The target is a rubrerythrin diiron-binding domain-containing protein from Planctomycetota.

Target sequence: MAKITQQDKDKIIGEFETMKSFEESARDLYLKISSEPSVENQRIKNTFAVIAKDEQRHAEIVQKIINIISNAL

Starting nanobody, numbered sequentially along the chain: EVQLVESGGGVVQPGGSLRLSCAASGFTVSDYAMYWYRQAAGIERELIAAILISTGTMYVDSVKGRFTISRDNSENTMYLQMNSLRAEDTGLYYCARFDPSRSNLPSLEFRIWGQGTLVTVSS

Structure prediction before any mutation:
């Protein structure tokens, strides 16, 4: 079984880090909407706050994958 | 030495198009995930698009359907085709590459950056 090189590991981490960056971007947008004064509907604002937490959780899961790859491989 | 040089910025009317180029040296563009960011005055750089080693592409919702990221391995250059430009697209556009050697820095510094090219959308 061939060992994964550091170069291979770096490429895989880059793919996951890219996914994490987009999750974080979505979270930030949803947080901005949830606190926007011009958005008056509180149910809409609450929904975006919930979706932002979902995106944050997804980003945290991706970070755990990155940590596993960095430490094991 | 790894370098990224953006070009193709300019002044364009709303609804117009521009194609940005990111010429790379010191590495092969297909070996790393690569990104476009933009920065409006007074705010932090925001991620707008990525092209993965697997050739998959990702976009933030505000540019999806209007912008297309691509690369040409024979010219070692990444591109951003920007269509249907709007005033809010005005800003300094940076290309970036993933930097695995920066693990001891804040996550925004996991990038190798170009110098930026200015896009101004105004009538």
């Amino acid at each position: 079984m061939a060992k994964i090189t550091q170069q291979d590991k770096d490429k895989i981490i880059g793919e996951f880090e890219t996914m994490k960056s987009f999750e974080e971007s979505a979270r930030d947008l949803y947080l901005k909407i949830s606190s926007e004064p011009s958005v008056e509907n509180q149910r809409i604002k609450n929904t975006f706050a919930v979706i932002a937490k979902d995106e944050q959780r997804h980003a945290e899961i991706v970070q755990k994958i990155i940590n596993i790859i960095s430490n094991a491989l | 030495e790894v370098q990224l040089v953006e070009s193709g910025g300019g002044v364009v009317q709303p609804g117009g198009s521009l194609r940005l180029s990111c010429a790379a040296s010191g590495f092969t563009v297909s070996d790393y995930a690569m990104y476009w960011y933009r920065q409006a005055a007074g705010i932090e750089r925001e991620l707008i698009a990525a092209i993965l080693i697997s050739t998959g592409t990702m976009y933030v919702d505000s540019v999806k359907g209007r912008f297309t990221i691509s690369r040409d391995n024979s010219e070692n250059t990444m591109y951003l085709q920007m269509n249907s430009l709007r005033a809010e697209d005005t800003g300094l556009y940076y290309c970036a590459r993933f930097d695995p050697s920066r693990s001891n820095l804040p996550s925004l510094e996991f990038r190798i950056w170009g110098q930026g090219t200015l896009v101004t959308v105004s009538s």

All structures and outcomes here are computed rather than measured, with binding predicted from the score a model gives the interface.

## Variant 1: L52→K

In CDR2 of the starting binder, L52 rests against the target's E15 and T18. Its replacement with lysine is computed to be strongly unfavorable, and the starting design remains the current lead. The model cannot place the variant reliably on the target. Although E15 is acidic, this spot probably needs a nonpolar side chain, and partly burying a charge would be costly.

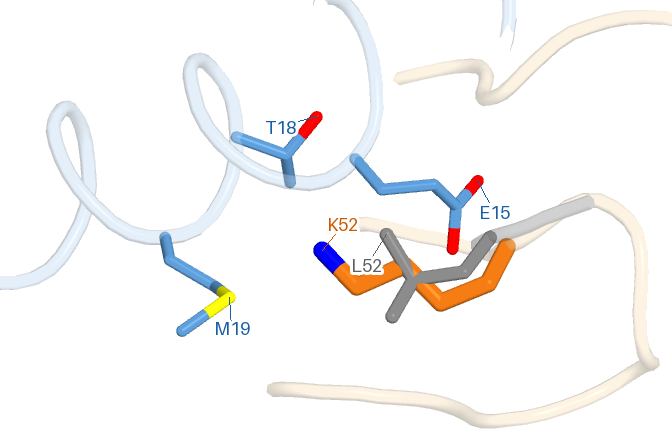
L52→K laid onto the earlier design's pose near target E15, T18 and M19, with the old side chain gray, the new one orange and target residues blue. Dashes in these pictures mark polar contacts in a single prediction; the text goes by what most predictions agree on, which may be fewer bonds.

## Variant 2: F98→W

Tryptophan replaces the binder's F98, a CDR3 residue that lies across target I13, G14 and E17. The variant is inferior to the current lead by the score and is set aside. W98 covers the same residues and binder F110 gains contact with E17, but the salt bridge from binder D31 to target K11 is lost. The larger ring may shift how the binder sits on the helix.

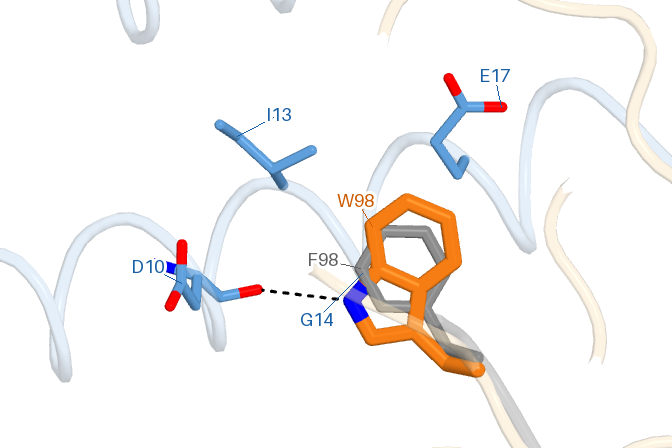
F98→W beside target D10, I13, G14 and E17.

## Variant 3: Y35→F

The binder's Y35, in CDR1, sits against target T18 and forms a hydrogen bond with it. Phenylalanine keeps the ring and removes the hydroxyl. By the score, the result is far inferior to the current lead, which stays. No dependable binding geometry emerges. Since only the hydroxyl differs, its bond to T18 is probably an important anchor.

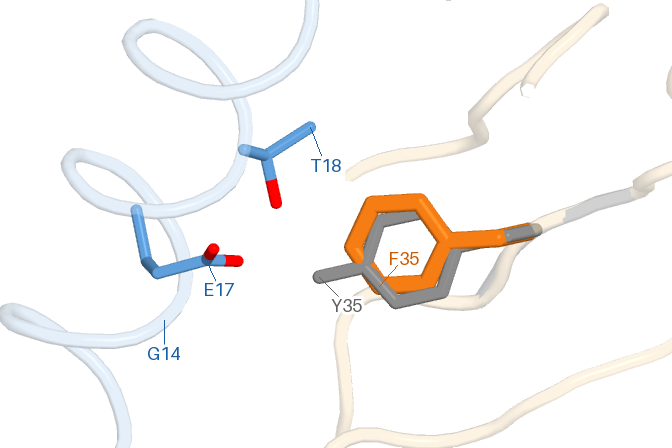
Y35→F superimposed on the earlier design's pose, with target G14, E17 and T18.

## Variant 4: R111→K

In CDR3, binder R111 makes a salt bridge with target E17 and a hydrogen bond to S21. Lysine here is computed to be unfavorable, so arginine stays. K111 only grazes S21 and no longer pairs with E17. Positive charge alone appears insufficient: arginine's longer reach and broad guanidinium group can engage both partners in a way that a single amine may not.

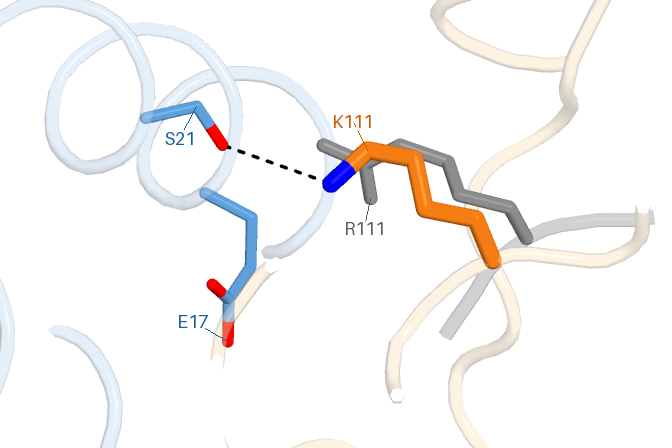
R111→K with target E17 and S21.

## Variant 5: M58→F

This replacement puts an aromatic ring at binder M58, a CDR2 residue that leans on target F22. It is far inferior by the score and is not kept. The predicted complex is too uncertain for its contacts to be read. A flexible methionine can plausibly mold itself around F22 where a rigid, wider ring cannot.

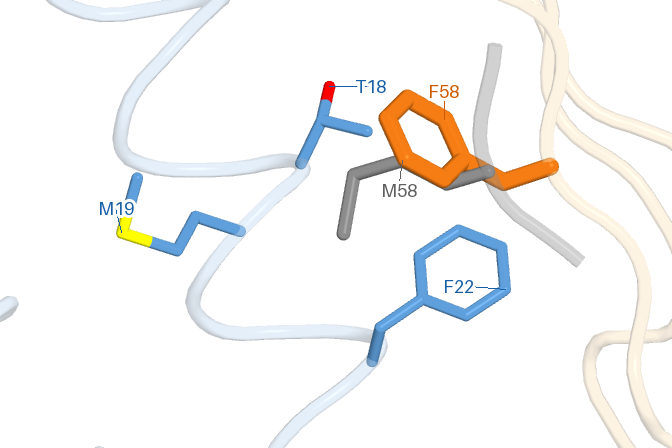
M58→F near target T18, M19 and F22.

## Variant 6: Y59→I

The neighboring CDR2 residue, Y59, has only glancing contact with target F22 and is changed to isoleucine. The score is essentially level, and the current lead stands. I59 is just as marginal to F22, which suggests that this side chain contributes little to the interface.

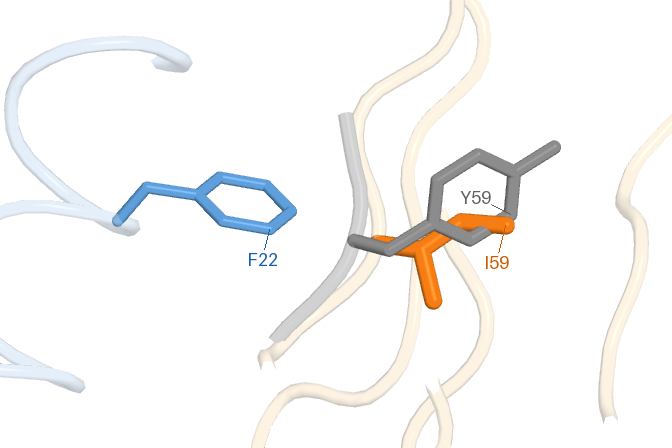
Y59→I alongside target F22.

## Variant 7: P100→G

Glycine takes the place of binder P100, whose ring meets target D10 from CDR3. The change is computed to be unfavorable and is dropped. G100 hardly reaches D10, while binder F110 picks up contact with target E17. Removing the ring likely costs both packing surface and loop rigidity, since glycine allows many more backbone conformations than proline.

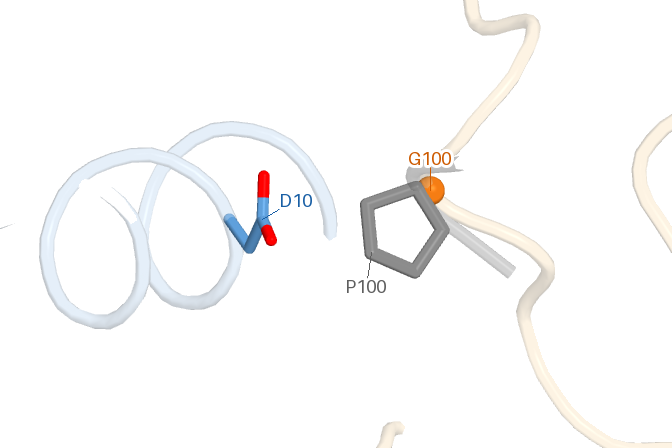
P100→G next to target D10.

## Variant 8: Y35→H

Binder Y35, which touches and hydrogen bonds to target T18, now becomes histidine. This variant is about equal to the current lead by the score, and tyrosine is retained. H35 preserves both the packing and the hydrogen bond. Set beside the phenylalanine result, this implies that the position needs a polar group able to bond with T18, while the exact ring matters less.

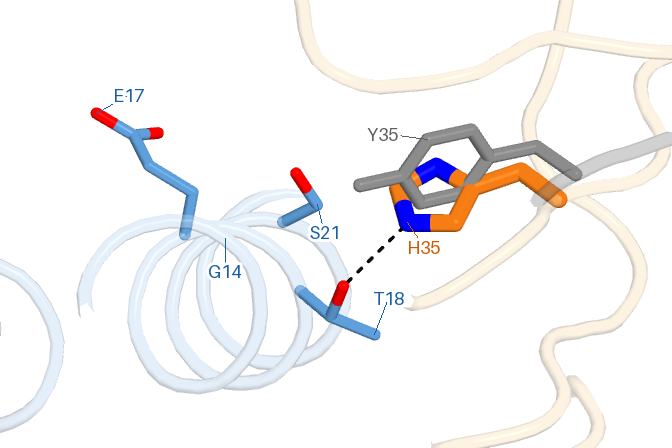
Y35→H among target G14, E17, T18 and S21.

## Variant 9: F98→Q

Glutamine replaces the binder's F98 ring, which covers target I13, G14 and E17. The computed effect is roughly neutral, leaving the current lead in place. Q98 only brushes D10, I13 and G14. Binder S103 gains a backbone hydrogen bond to target K20, while binder D31 loses its salt bridge to K11 and binder I53 its backbone bond to E15. These contacts do not readily explain the level result, but an aromatic ring seems dispensable here.

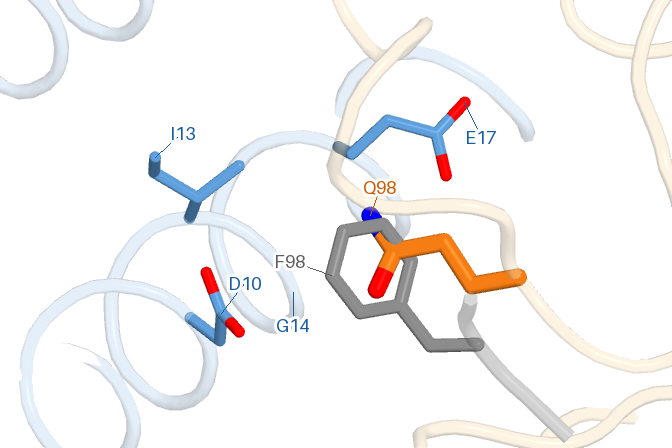
F98→Q with target D10, I13, G14 and E17.

## Variant 10: A50→V

The small CDR2 residue A50 nestles against target F22, and valine adds two methyl groups to it. The replacement is computed to be highly unfavorable, so alanine remains. The model finds no convincing arrangement for the complex. Binder L47, M58 and V60 also gather around F22, probably leaving too little room for a branched side chain.

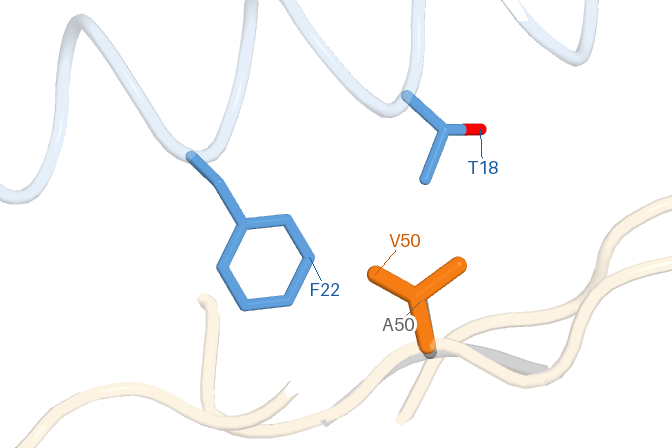
A50→V overlaid on the earlier design's pose, with target T18 and F22.

## Variant 11: I53→R

Binder I53, in CDR2, lies against target K11 and E15 and makes a backbone hydrogen bond to E15. With arginine here, the design is inferior by the score and is not carried forward. R53 still touches K11, but the E15 contacts disappear, as does binder D31's salt bridge with K11. A long, positive side chain beside that lysine may disturb the local fit.

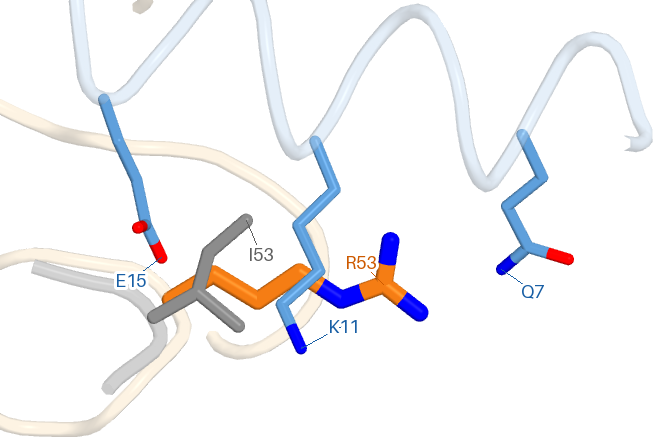
I53→R near target Q7, K11 and E15.

## Variant 12: I53→K

Lysine is tried at the same binder position, in place of the isoleucine that contacts target K11 and E15. The score marks it as far inferior to the current lead, which is kept. No trustworthy placement is obtained. Both positive replacements fare poorly, consistent with repulsion from K11, though there are no contacts to show why lysine does worse.

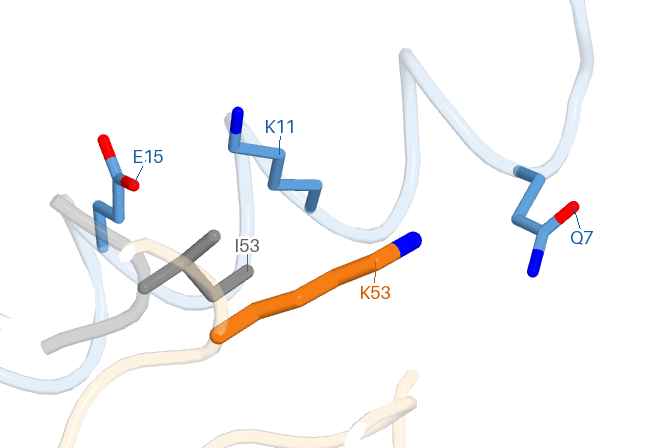
I53→K with target Q7, K11 and E15.

## Variant 13: I53→P

Proline replaces binder I53, shortening the side chain that meets target K11 and E15 and removing the backbone NH. The replacement is computed to be favorable, and this variant becomes the current lead. P53 has only slight contact with E15 and lacks the backbone hydrogen bond, so the contacts do not account for the gain. One possibility is that proline holds CDR2 in a suitable shape without bringing a charge near K11.

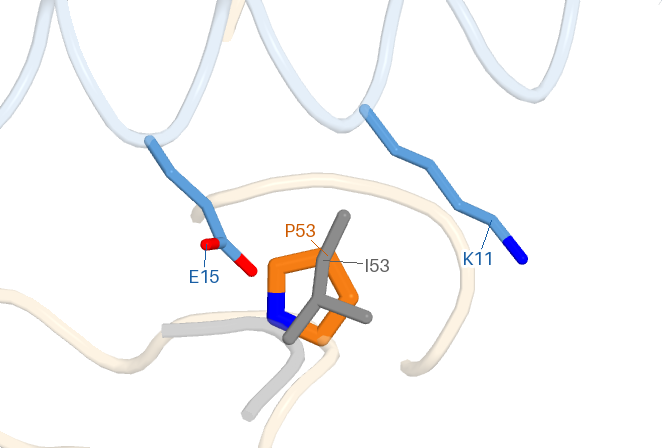
I53→P beside target K11 and E15.

## Variant 14: S103→A

In the current lead, now carrying P53, CDR3 residue S103 skims target I13, Q63, I66 and S70. Changing it to alanine leaves the score about where it was, and serine stays. A103 makes faint contacts with target I13, E17, K20, Q63 and I66, and binder D31 loses its salt bridge to K11. The serine hydroxyl appears to add little in this setting.

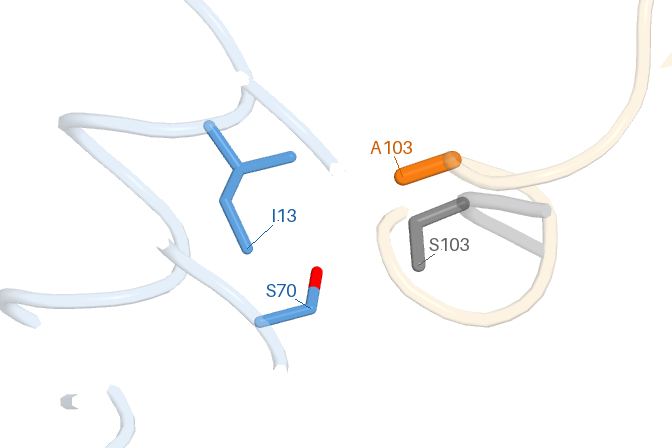
S103→A with target I13 and S70.

## Variant 15: A33→Q

Binder A33, in CDR1, is just within reach of target G14 and T18 and is lengthened to glutamine. The change is computed to be about neutral and is not adopted. Q33 hydrogen bonds to the backbone of target K11 and settles against G14, while binder M58 gains contact with target M19. Binder D31's salt bridge with K11 is lost, so gains and costs may cancel.

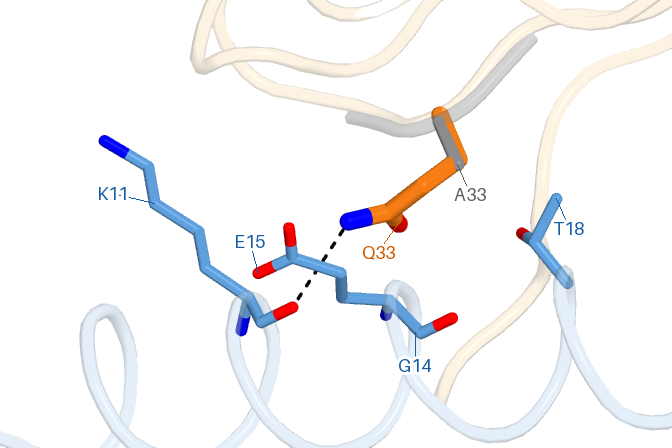
A33→Q among target K11, G14, E15 and T18.

## Variant 16: G56→F

A phenylalanine is placed at binder G56, a CDR2 position with no consistent target contact. Neither superior nor inferior by the score, the variant leaves the current lead unchanged. F56 also finds no lasting partner, so its added nonpolar surface presumably stays outside the interface.

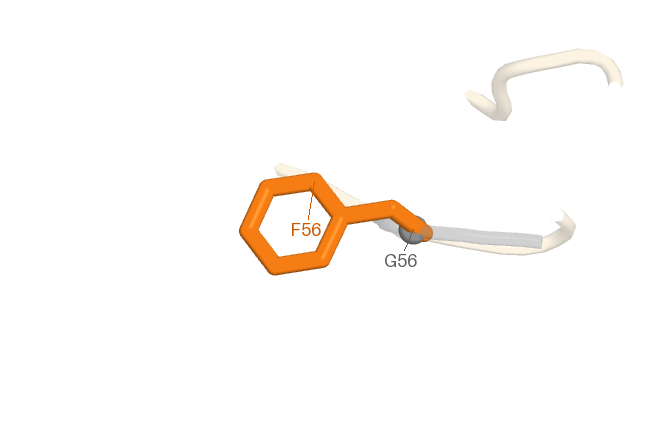
G56→F, with no target residue close enough to be drawn.

## Variant 17: D31→S

Serine replaces binder D31, the CDR1 residue that forms a salt bridge with target K11. The variant scores on a par with the current lead, and aspartate is retained. S31 has only a light touch on K11. The salt bridge seems to be worth little, as is common when water competes for a charged pair.

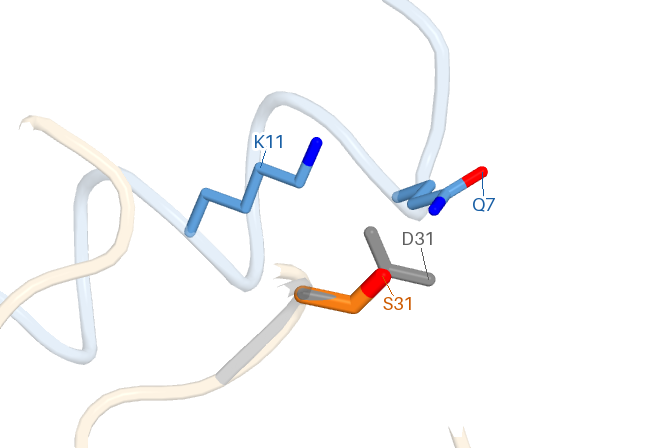
D31→S near target Q7 and K11.

## Variant 18: R111→I

The binder's R111, which pairs with target E17 and hydrogen bonds to S21, is changed to isoleucine. This is computed to be severely unfavorable and is discarded. The model no longer settles on a credible complex. A short, nonpolar side chain can supply neither interaction, and together with the lysine result this points to a need for both arginine's charge and its shape.

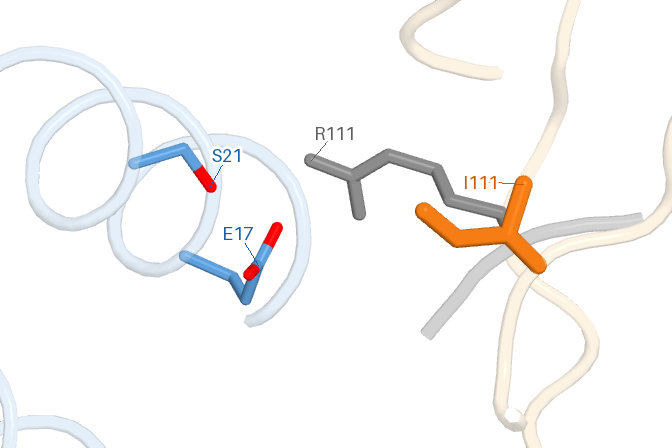
R111→I laid over the earlier design's pose, with target E17 and S21.

## Variant 19: F110→N

Binder F110, in CDR3, has no stable contact with the target in the current lead and is replaced by asparagine. The variant is far superior by the score and becomes the current lead. N110 hydrogen bonds to target E17. Elsewhere in the binder, A33 closes onto target G14, P53 meets K11, and S103 makes a backbone hydrogen bond to Q63. Exchanging a bulky, unengaged ring for a small polar partner to E17 may let the loops seat more closely.

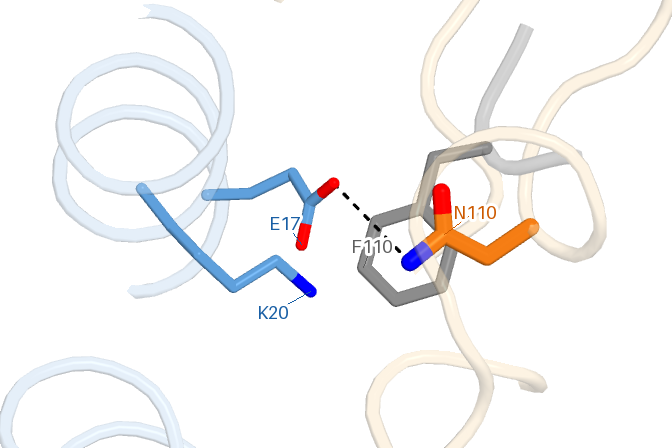
F110→N beside target E17 and K20.

## The final design

The best design overall carries I53→P and F110→N. It is far superior to the starting nanobody by the score, and its interface is predicted with confidence.

Final sequence: EVQLVESGGGVVQPGGSLRLSCAASGFTVSDYAMYWYRQAAGIERELIAAILPSTGTMYVDSVKGRFTISRDNSENTMYLQMNSLRAEDTGLYYCARFDPSRSNLPSLENRIWGQGTLVTVSS

In this modelled complex, binder S107 hydrogen bonds to target E17, K20, S21 and E24. Binder D31 hydrogen bonds to target Q7 in place of its earlier pairing with K11.

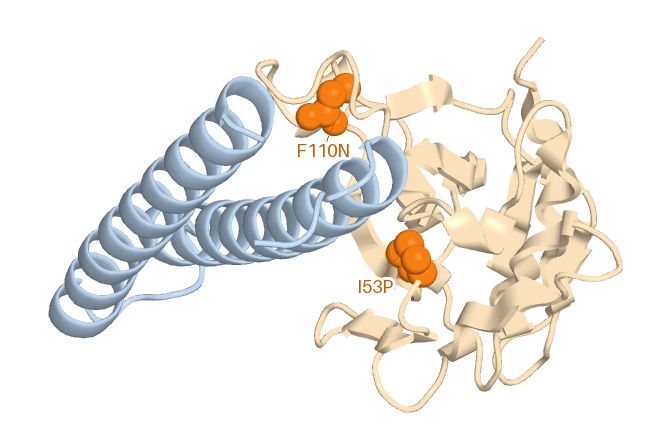
The whole final complex, with the target pale blue, the binder pale orange and the side chains from I53→P and F110→N as orange spheres.

## What this target wants from a binder

The predictions favor a binder that follows the target's helical surface from Q7 to E24, with polar partners for E17, T18 and S21. At binder position 111 they favor arginine, which engages both E17 and S21, over lysine and especially isoleucine. At 110 they favor asparagine as a further partner for E17. Position 35 appears to need a hydrogen bond to T18, which tyrosine or histidine supplies and phenylalanine cannot.

Around these bonds, the predictions favor nonpolar side chains of a fitting size. Binder L47, A50, M58 and V60 surround target F22, with small alanine preferred to valine at 50 and flexible methionine to phenylalanine at 58. Leucine suits position 52, against target E15 and T18. Proline is favored at 53, beside target K11, and at 100, beside D10. Binder position 98 accepts phenylalanine or glutamine. The roles of binder L47, V60 and S107 rest on modelled contacts alone, since none is varied.

The predictions weigh against positive charge at binder positions 52 and 53, added bulk at 50, 58 and 98, and glycine at 100. The replacements tried at 31, 33, 56, 59 and 103 make little difference, even when they add a hydrogen bond or remove a salt bridge, so a contact alone is a weak guide to predicted binding.